Nanobody design against an Anaerostipes Se/S carrier-like protein

The target was a putative Se/S carrier protein-like domain-containing protein from an unclassified Anaerostipes, possibly a single domain of it. The site combined a highly charged helical face with neighbouring strands and loops, and the binder was a 114-residue nanobody. All structures and binding outcomes described here were computed, not measured.

Target sequence: MREKTKKLVVTFETTTGAIKMETLCKEHNISGRLIPVPKQITAGCGMAWCTEPEKEKNLKEFMLKQKIIWEGIYTVLI

Starting nanobody: QVQLVESGGGLVQVGGSLRLSCVVSGSISDDDFIGWYRQAPGKRREMVADIIGSGTAAYAGSVKGRFTISRDNAKKTSYLQMNNVKPEDTGVYYCRLLSDEAYWGQGTQVTVSS

Predicted complex (target, then binder):
């Protein structure tokens, strides 16, 4: 079993929003990956962006600059 | 060293308005975020609104159109104007400064009653 660590998780209203996030992050070499939304956040389906908690400030600045609309931002153990 | 002090919490009727304030002591930068988070009993702390020194703001979907965040850089103060409040807005509201590190205030209780 791998050890859980704190991760920064960004959720989106739509799958299109999550895919837009992934595309822009790859284009700009922003670290992270899409994951299924952790159950700690919601029991529903969906995709979220997962990255290191230390990246939060830079990630928020990036999302504002790219006009990426997020639903929520969480720190979770996964 | 940085300290954040929230004020303005209290009891408010459904549909009413309340204004929260957060005063930051210490150094802040225009590229720092001041944010408001809330935690209802039995729930995780969630982002409500964030603002950077330029005035660009972001909101959780559940408060968009009802809450307005603002920031007075000269006073090192952020305000959260809560309008048309709902029972689900009840919780402890925390101010956060996100610089190189995250700094939190002690929280202020907001209770929405009918």
């Amino acid at each position: 079993m791998r050890e859980k660590t704190k991760k920064l998780v960004v959720t989106f209203e739509t799958t299109t929003g999550a895919i837009k996030m992934e595309t822009l992050c790859k284009e700009h070499n922003i670290s992270g990956r899409l994951i299924p939304v952790p159950k700690q956040i919601t029991a529903g389906c969906g995709m979220a962006w997962c990255t290191e908690p230390e990246k939060e400030k830079n990630l928020k600045e990036f999302m504002l600059k790219q006009k990426i609309i997020w639903e929520g931002i969480y720190t979770v153990l996964i | 060293q940085v300290q954040l002090v929230e004020s303005g919490g209290g009891l408010v009727q459904v549909g009413g308005s309340l204004r929260l304030s957060c005063v930051v002591s210490g150094s802040i930068s225009d590229d720092d975020f001041i944010g408001w988070y809330r935690q209802a009993p039995g729930k995780r702390r969630e982002m409500v609104a964030d603002i950077i020194g330029s005035g660009t703001a972001a909101y959780a979907g559940s408060v968009k159109g009802r809450f307005t965040i603002s920031r007075d850089n000269a006073k090192k103060t952020s305000y959260l104007q809560m309008n048309n409040v709902k029972p689900e807005d009840t919780g402890v509201y925390y101010c956060r400064l996100l610089s190189d590190e995250a700094y939190w205030g002690q929280g202020t209780q907001v209770t929405v009653s009918s």

Numbering runs sequentially along each chain, without an antibody scheme. The target's site comprised helical E56, K57, K60, E61 and L64, strand residues T11, E71, I73 and Y74, and loop residues E13, I41, T42, K55, I69 and W70.

In the starting model, binder F33 lay against target K57, K60, E61 and L64. Binder D32, D50 and R96 formed salt bridges with target K57, K60 and E56, respectively. Each round was built on and compared with the best design so far, called the parent.

Round 1 made A58G and L98K on the binder, and predicted affinity decreased relative to the parent. A58 in CDR2 had rested against target W70, and L98 in CDR3 against target E56 and K57. The variant could not be placed reliably. Losing a methyl group beside the tryptophan or adding positive charge near target lysines could each have hurt.

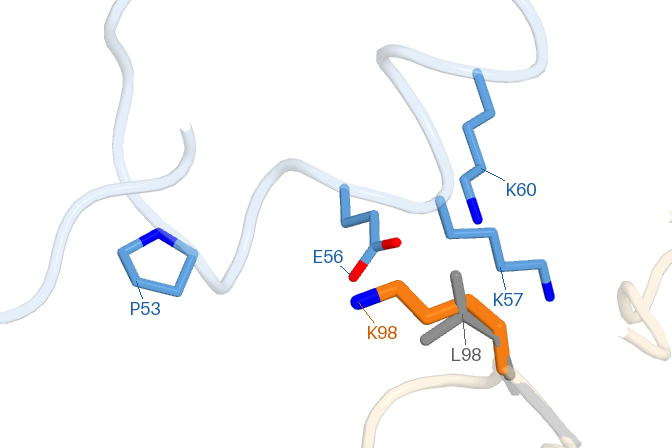
L98K with the variant overlaid on the parent's pose, showing the old side chain in gray, the new in orange, and target P53, E56, K57 and K60 in blue. These views use one predicted model apiece and draw its polar contacts as dashes; the description keeps to bonds found in a majority of the models.

In round 2, the D31R and R96Y variant underperformed the parent in predicted binding. The backbone of D31 in CDR1 had hydrogen-bonded to target K57, while R96 in CDR3 had paired with target E56. No dependable binding geometry emerged, but tyrosine could not have kept that salt bridge, and R31 may have repelled K57.

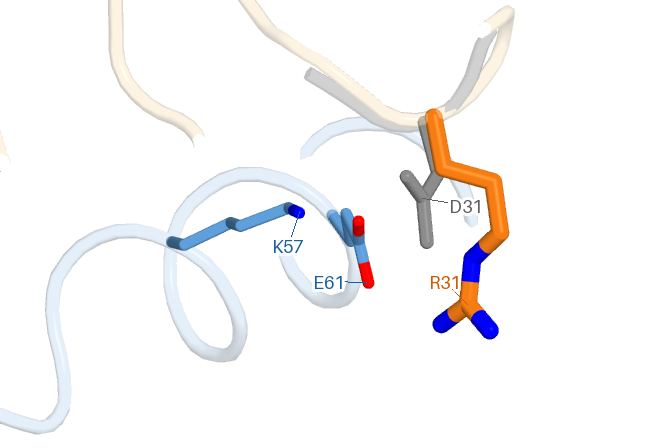
D31R overlaid on the parent's pose, with target K57 and E61.

In round 3, the T56L and L98D variant was predicted to engage the target far more strongly than the parent did. Position 56 in CDR2 still met target L64, now with a fully hydrophobic side chain. D98 formed a salt bridge with target K60, despite lying near the like charge of E56. The binder also shifted: its Y37 gained a hydrogen bond to target W70, and its M47 a backbone-to-backbone one with target E71, while its E46 approached that same glutamate and its R44 left target Y74. Either substitution could have driven the gain, and both were carried forward.

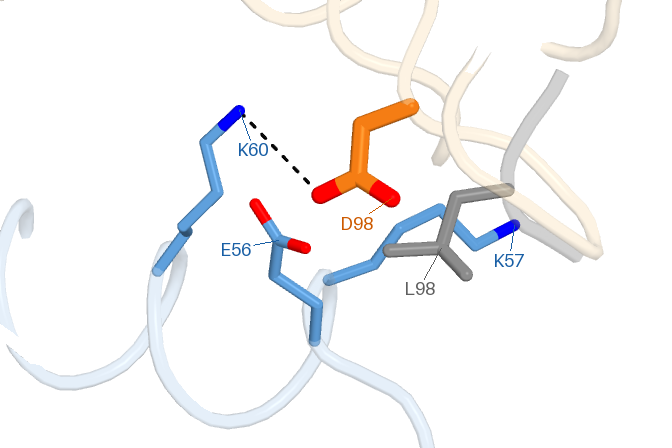
L98D with target E56, K57 and K60.

Round 4 introduced S29Q and D98G, which were expected to lower affinity. S29 in CDR1 had only grazed target K57, and glutamine found no lasting contact. G98 gave up the salt bridge to target K60 and merely brushed E56 and K57, making it the likelier cause.

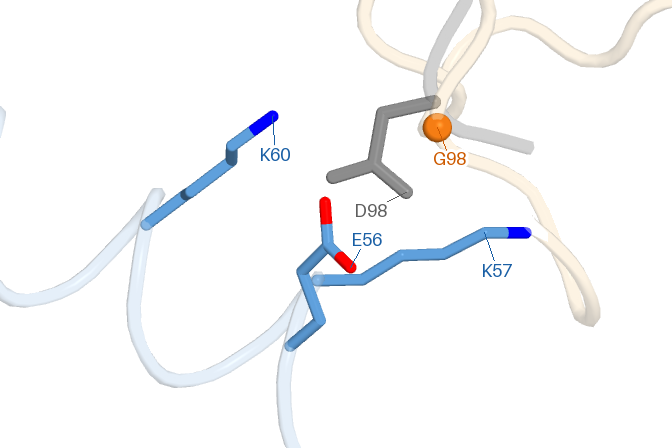
D98G with target E56, K57 and K60.

Under F33R and L56F in round 5, modelled binding was greatly impaired. The variant had no reliable placement. Arginine would have put a positive charge where the F33 ring lay against target K57 and K60, and F56 may have crowded target L64, but the two effects could not be separated.

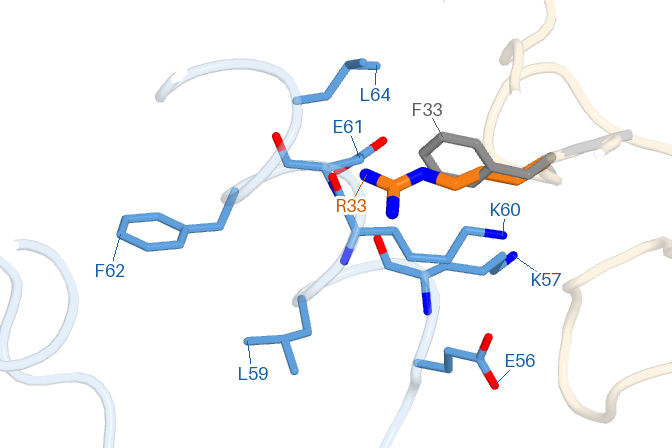
F33R overlaid on the parent's pose, with target E56, K57, L59, K60, E61, F62 and L64.

Round 6 tried R96K, and predicted binding went up against the parent. Lysine kept the salt bridge to target E56, lost arginine's hydrogen bond to the target I73 backbone, and sat near the like charge of K60. Elsewhere, binder Y37 gained a hydrogen bond to target K60, and binder D100 gained salt bridges to target K55 and K57. The slimmer cation may have let CDR3 settle more favorably. This variant became the parent.

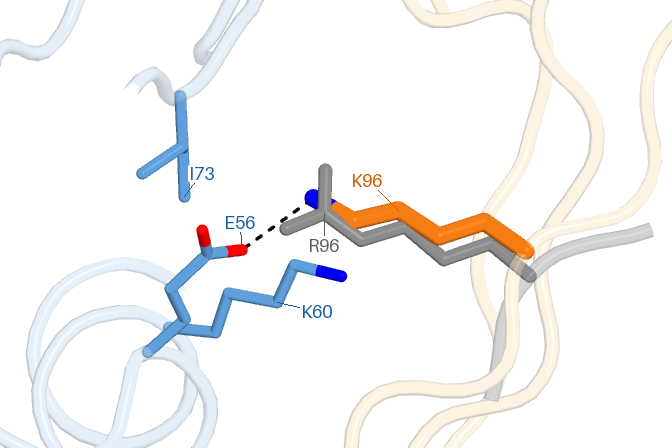
R96K with target E56, K60 and I73.

Round 7 made D98E, and computed affinity decreased sharply. Binder D98 had fitted against target E56, K57 and K60, pairing with K60, whereas the variant found no convincing arrangement. Since the charge was unchanged, the extra methylene probably misplaced the carboxylate among these closely spaced charges.

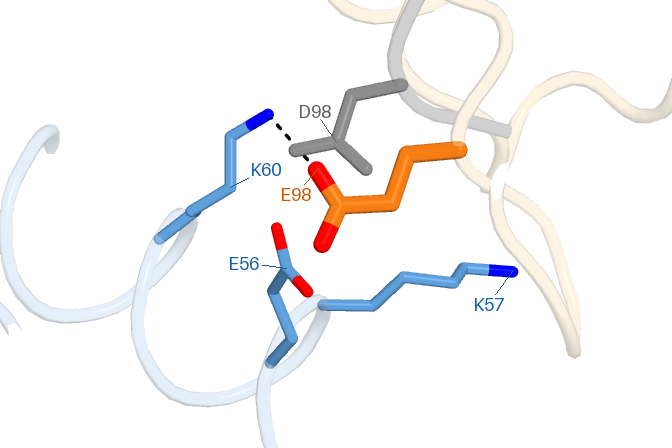
D98E with target E56, K57 and K60.

In round 8, the F33A variant fell far short of the parent in predicted binding. Its position on the target was uncertain. Alanine removed the ring that had covered target L64 and the neighbouring K57, K60 and E61, whose long side chains offer nonpolar surface beneath their charged tips.

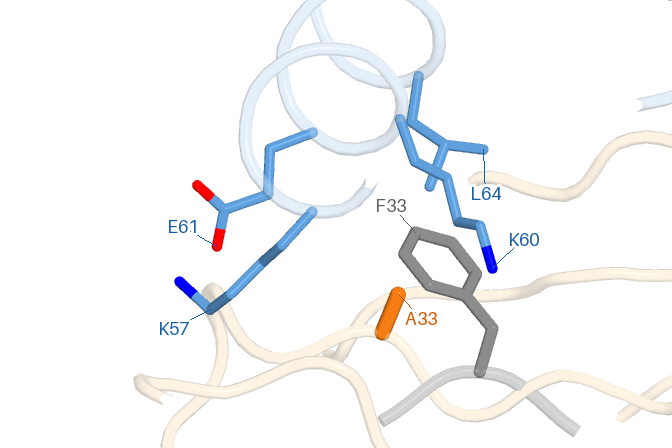
F33A with target K57, K60, E61 and L64.

In round 9, the F33L variant was predicted to engage the target far less strongly than the parent did. Again the complex could not be modelled with confidence. Leucine kept the position hydrophobic, so this patch of helix appeared to need the size or flat shape of phenylalanine as well.

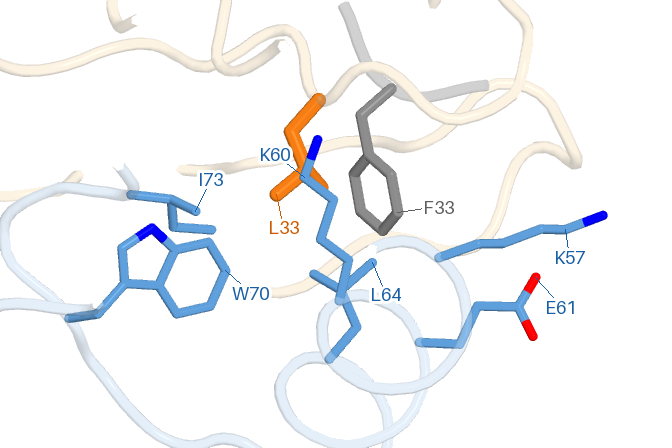
F33L with target K57, K60, E61, L64, W70 and I73.

Round 10 introduced I52T, which was expected to lower affinity greatly. I52 in CDR2 had leaned against target E61 and L64. The smaller, more polar threonine hardly reached L64, and binder Y37 lost its hydrogen bond to target K60. Poorer nonpolar coverage of the helix was a plausible cause.

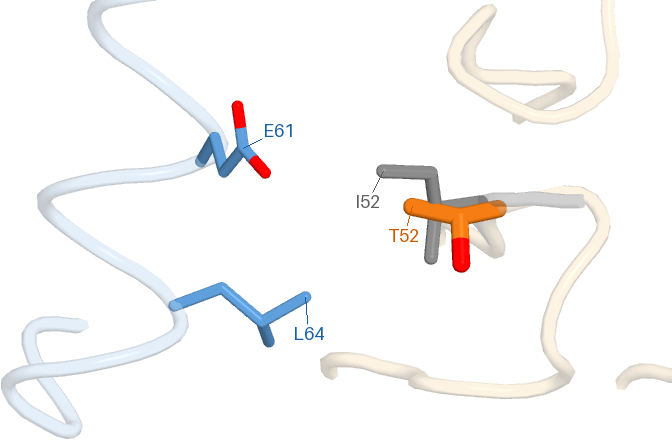
I52T with target E61 and L64.

Under A102G in round 11, predicted binding was severely impaired. A102 in CDR3 had only skimmed target E56, and losing so faint a contact hardly explained the drop. Binder D31 also lost a salt bridge to target K57, and binder Y37 its hydrogen bond to target K60, although binder K96 moved clear of that lysine. Glycine may have loosened the loop and disturbed the wider interface.

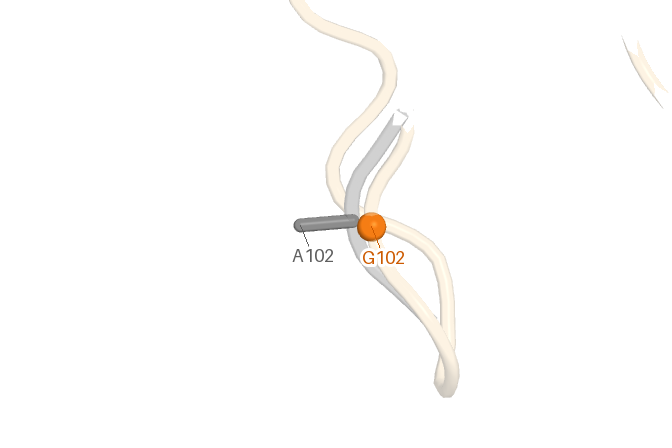
A102G with the parent overlaid on the variant's pose and no target residue close enough to draw.

Round 12 tried L56V, and computed binding went down. Valine still contacted target L64, while the bond from binder Y37 to target K60 disappeared. Leucine's longer reach may have given a better hydrophobic fit.

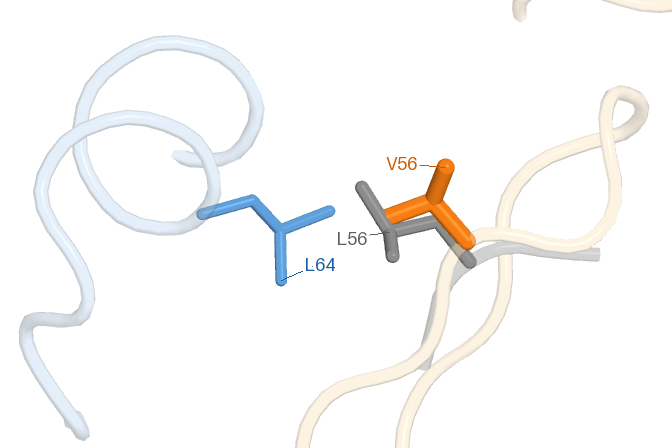
L56V with target L64.

Round 13 made I52L and D98N, and predicted affinity decreased steeply. L52 kept only marginal contact with target L64. N98 traded the salt bridge for hydrogen bonds to target K60 and the K57 backbone. The binder shifted, its Y37 switching from target W70 to E56, its R44 meeting target Q40 and V76, and its D31 losing the bridge to K57. The altered branching at 52, the missing charge at 98, or both could have been responsible.

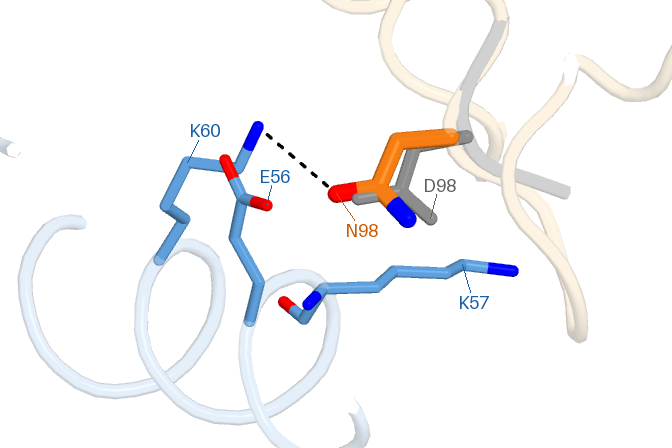
D98N with the parent overlaid on the variant's pose, showing target E56, K57 and K60.

In round 14, the I52Y and D98Y variant underperformed the parent by a wide margin in predicted binding. No trustworthy complex was obtained. Two bulky rings may have overfilled the space along the target helix, and Y98 lacked the charge that had paired with target K60.

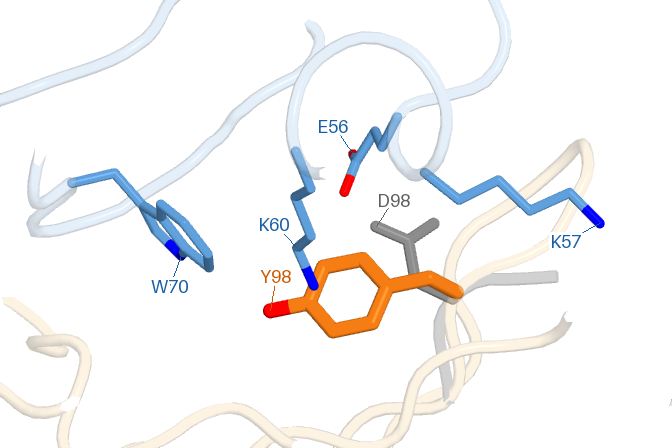
D98Y overlaid on the parent's pose, with target E56, K57, K60 and W70.

In round 15, the Y59H variant was predicted to engage the target more strongly than the parent did. Both side chains at this CDR2 position made only glancing contact with target I69, so the contacts did not explain the gain. Binder Y37 lost its hydrogen bond to target K60 here too, suggesting that this loss alone did not account for earlier declines. Y59H was carried forward.

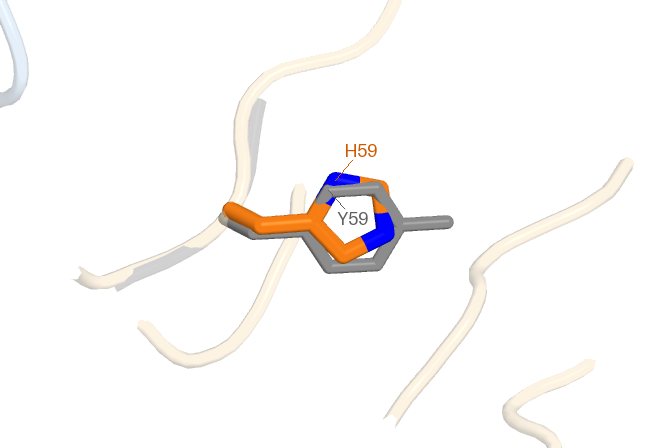
Y59H, with no target residue close enough to draw.

Round 16 introduced S29L, which was expected to lower affinity. Like serine, leucine scarcely met target K57. Binder D98 gained a hydrogen bond to the K57 backbone, but binder G61 lost its backbone bond to target E13, and binder D100 lost its close fit against target K55 and its bridge to K57. The cost therefore seemed indirect.

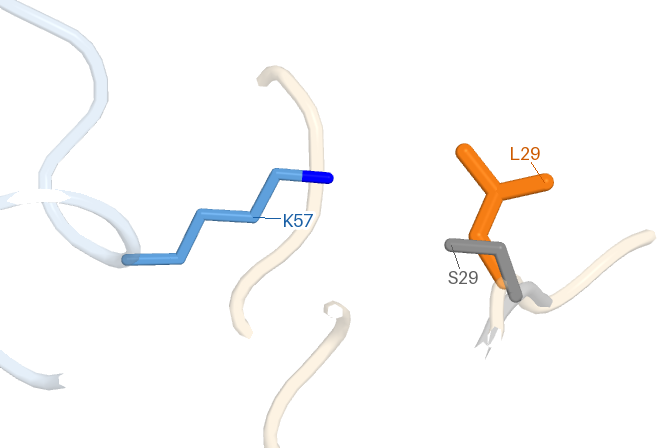
S29L with target K57.

Under S29L and D100E in round 17, predicted binding was roughly preserved, and the parent was retained. L29 again only brushed target K57, while E100 in CDR3 made the same salt bridges to target K55 and K57 as the parent's aspartate. Since S29L alone had been unfavorable, the longer acid may have compensated by keeping both lysines within reach. D100E was not tried by itself.

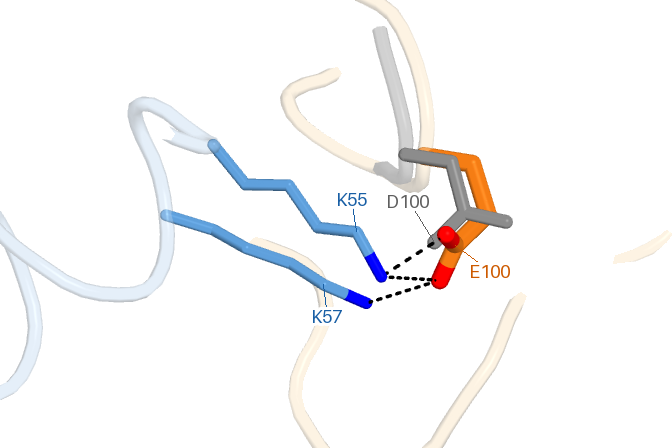
D100E with target K55 and K57.

The best design came from round 15 and carried T56L, Y59H, R96K and L98D. It was predicted to bind far better than the starting nanobody, with a confidently modelled interface.

Final nanobody: QVQLVESGGGLVQVGGSLRLSCVVSGSISDDDFIGWYRQAPGKRREMVADIIGSGLAAHAGSVKGRFTISRDNAKKTSYLQMNNVKPEDTGVYYCKLDSDEAYWGQGTQVTVSS

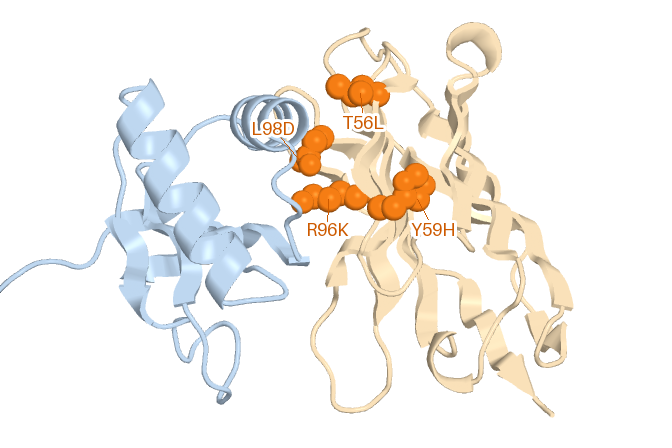
The final complex, with the target in pale blue, the binder in pale orange, and side chains that differ from the start as orange spheres.

Overall, the predictions favored a binder that met the target's lysines with acids: D31 and D32 for K57, D50 and D98 for K60, and D100 for K55 and K57. Length mattered at binder position 98, where aspartate was strongly preferred to glutamate, while 100 accepted glutamate alongside S29L. Opposite target E56, lysine was favored over arginine at binder position 96. Histidine was favored over tyrosine at 59, for no evident structural reason.

The predictions also favored well-fitted hydrophobic side chains around target L64: phenylalanine at binder position 33, isoleucine at 52 and leucine at 56. Binder framework residues Y37, R44 and M47, which were never varied, extended the interface over target W70 and E71. The changes to avoid were smaller side chains at 33, 52 or 56, glycine at 102, and leucine at 29 on its own. Arginine at 31 or 33 and neutral replacements for D98 also fared poorly, though these were only tried together with other substitutions.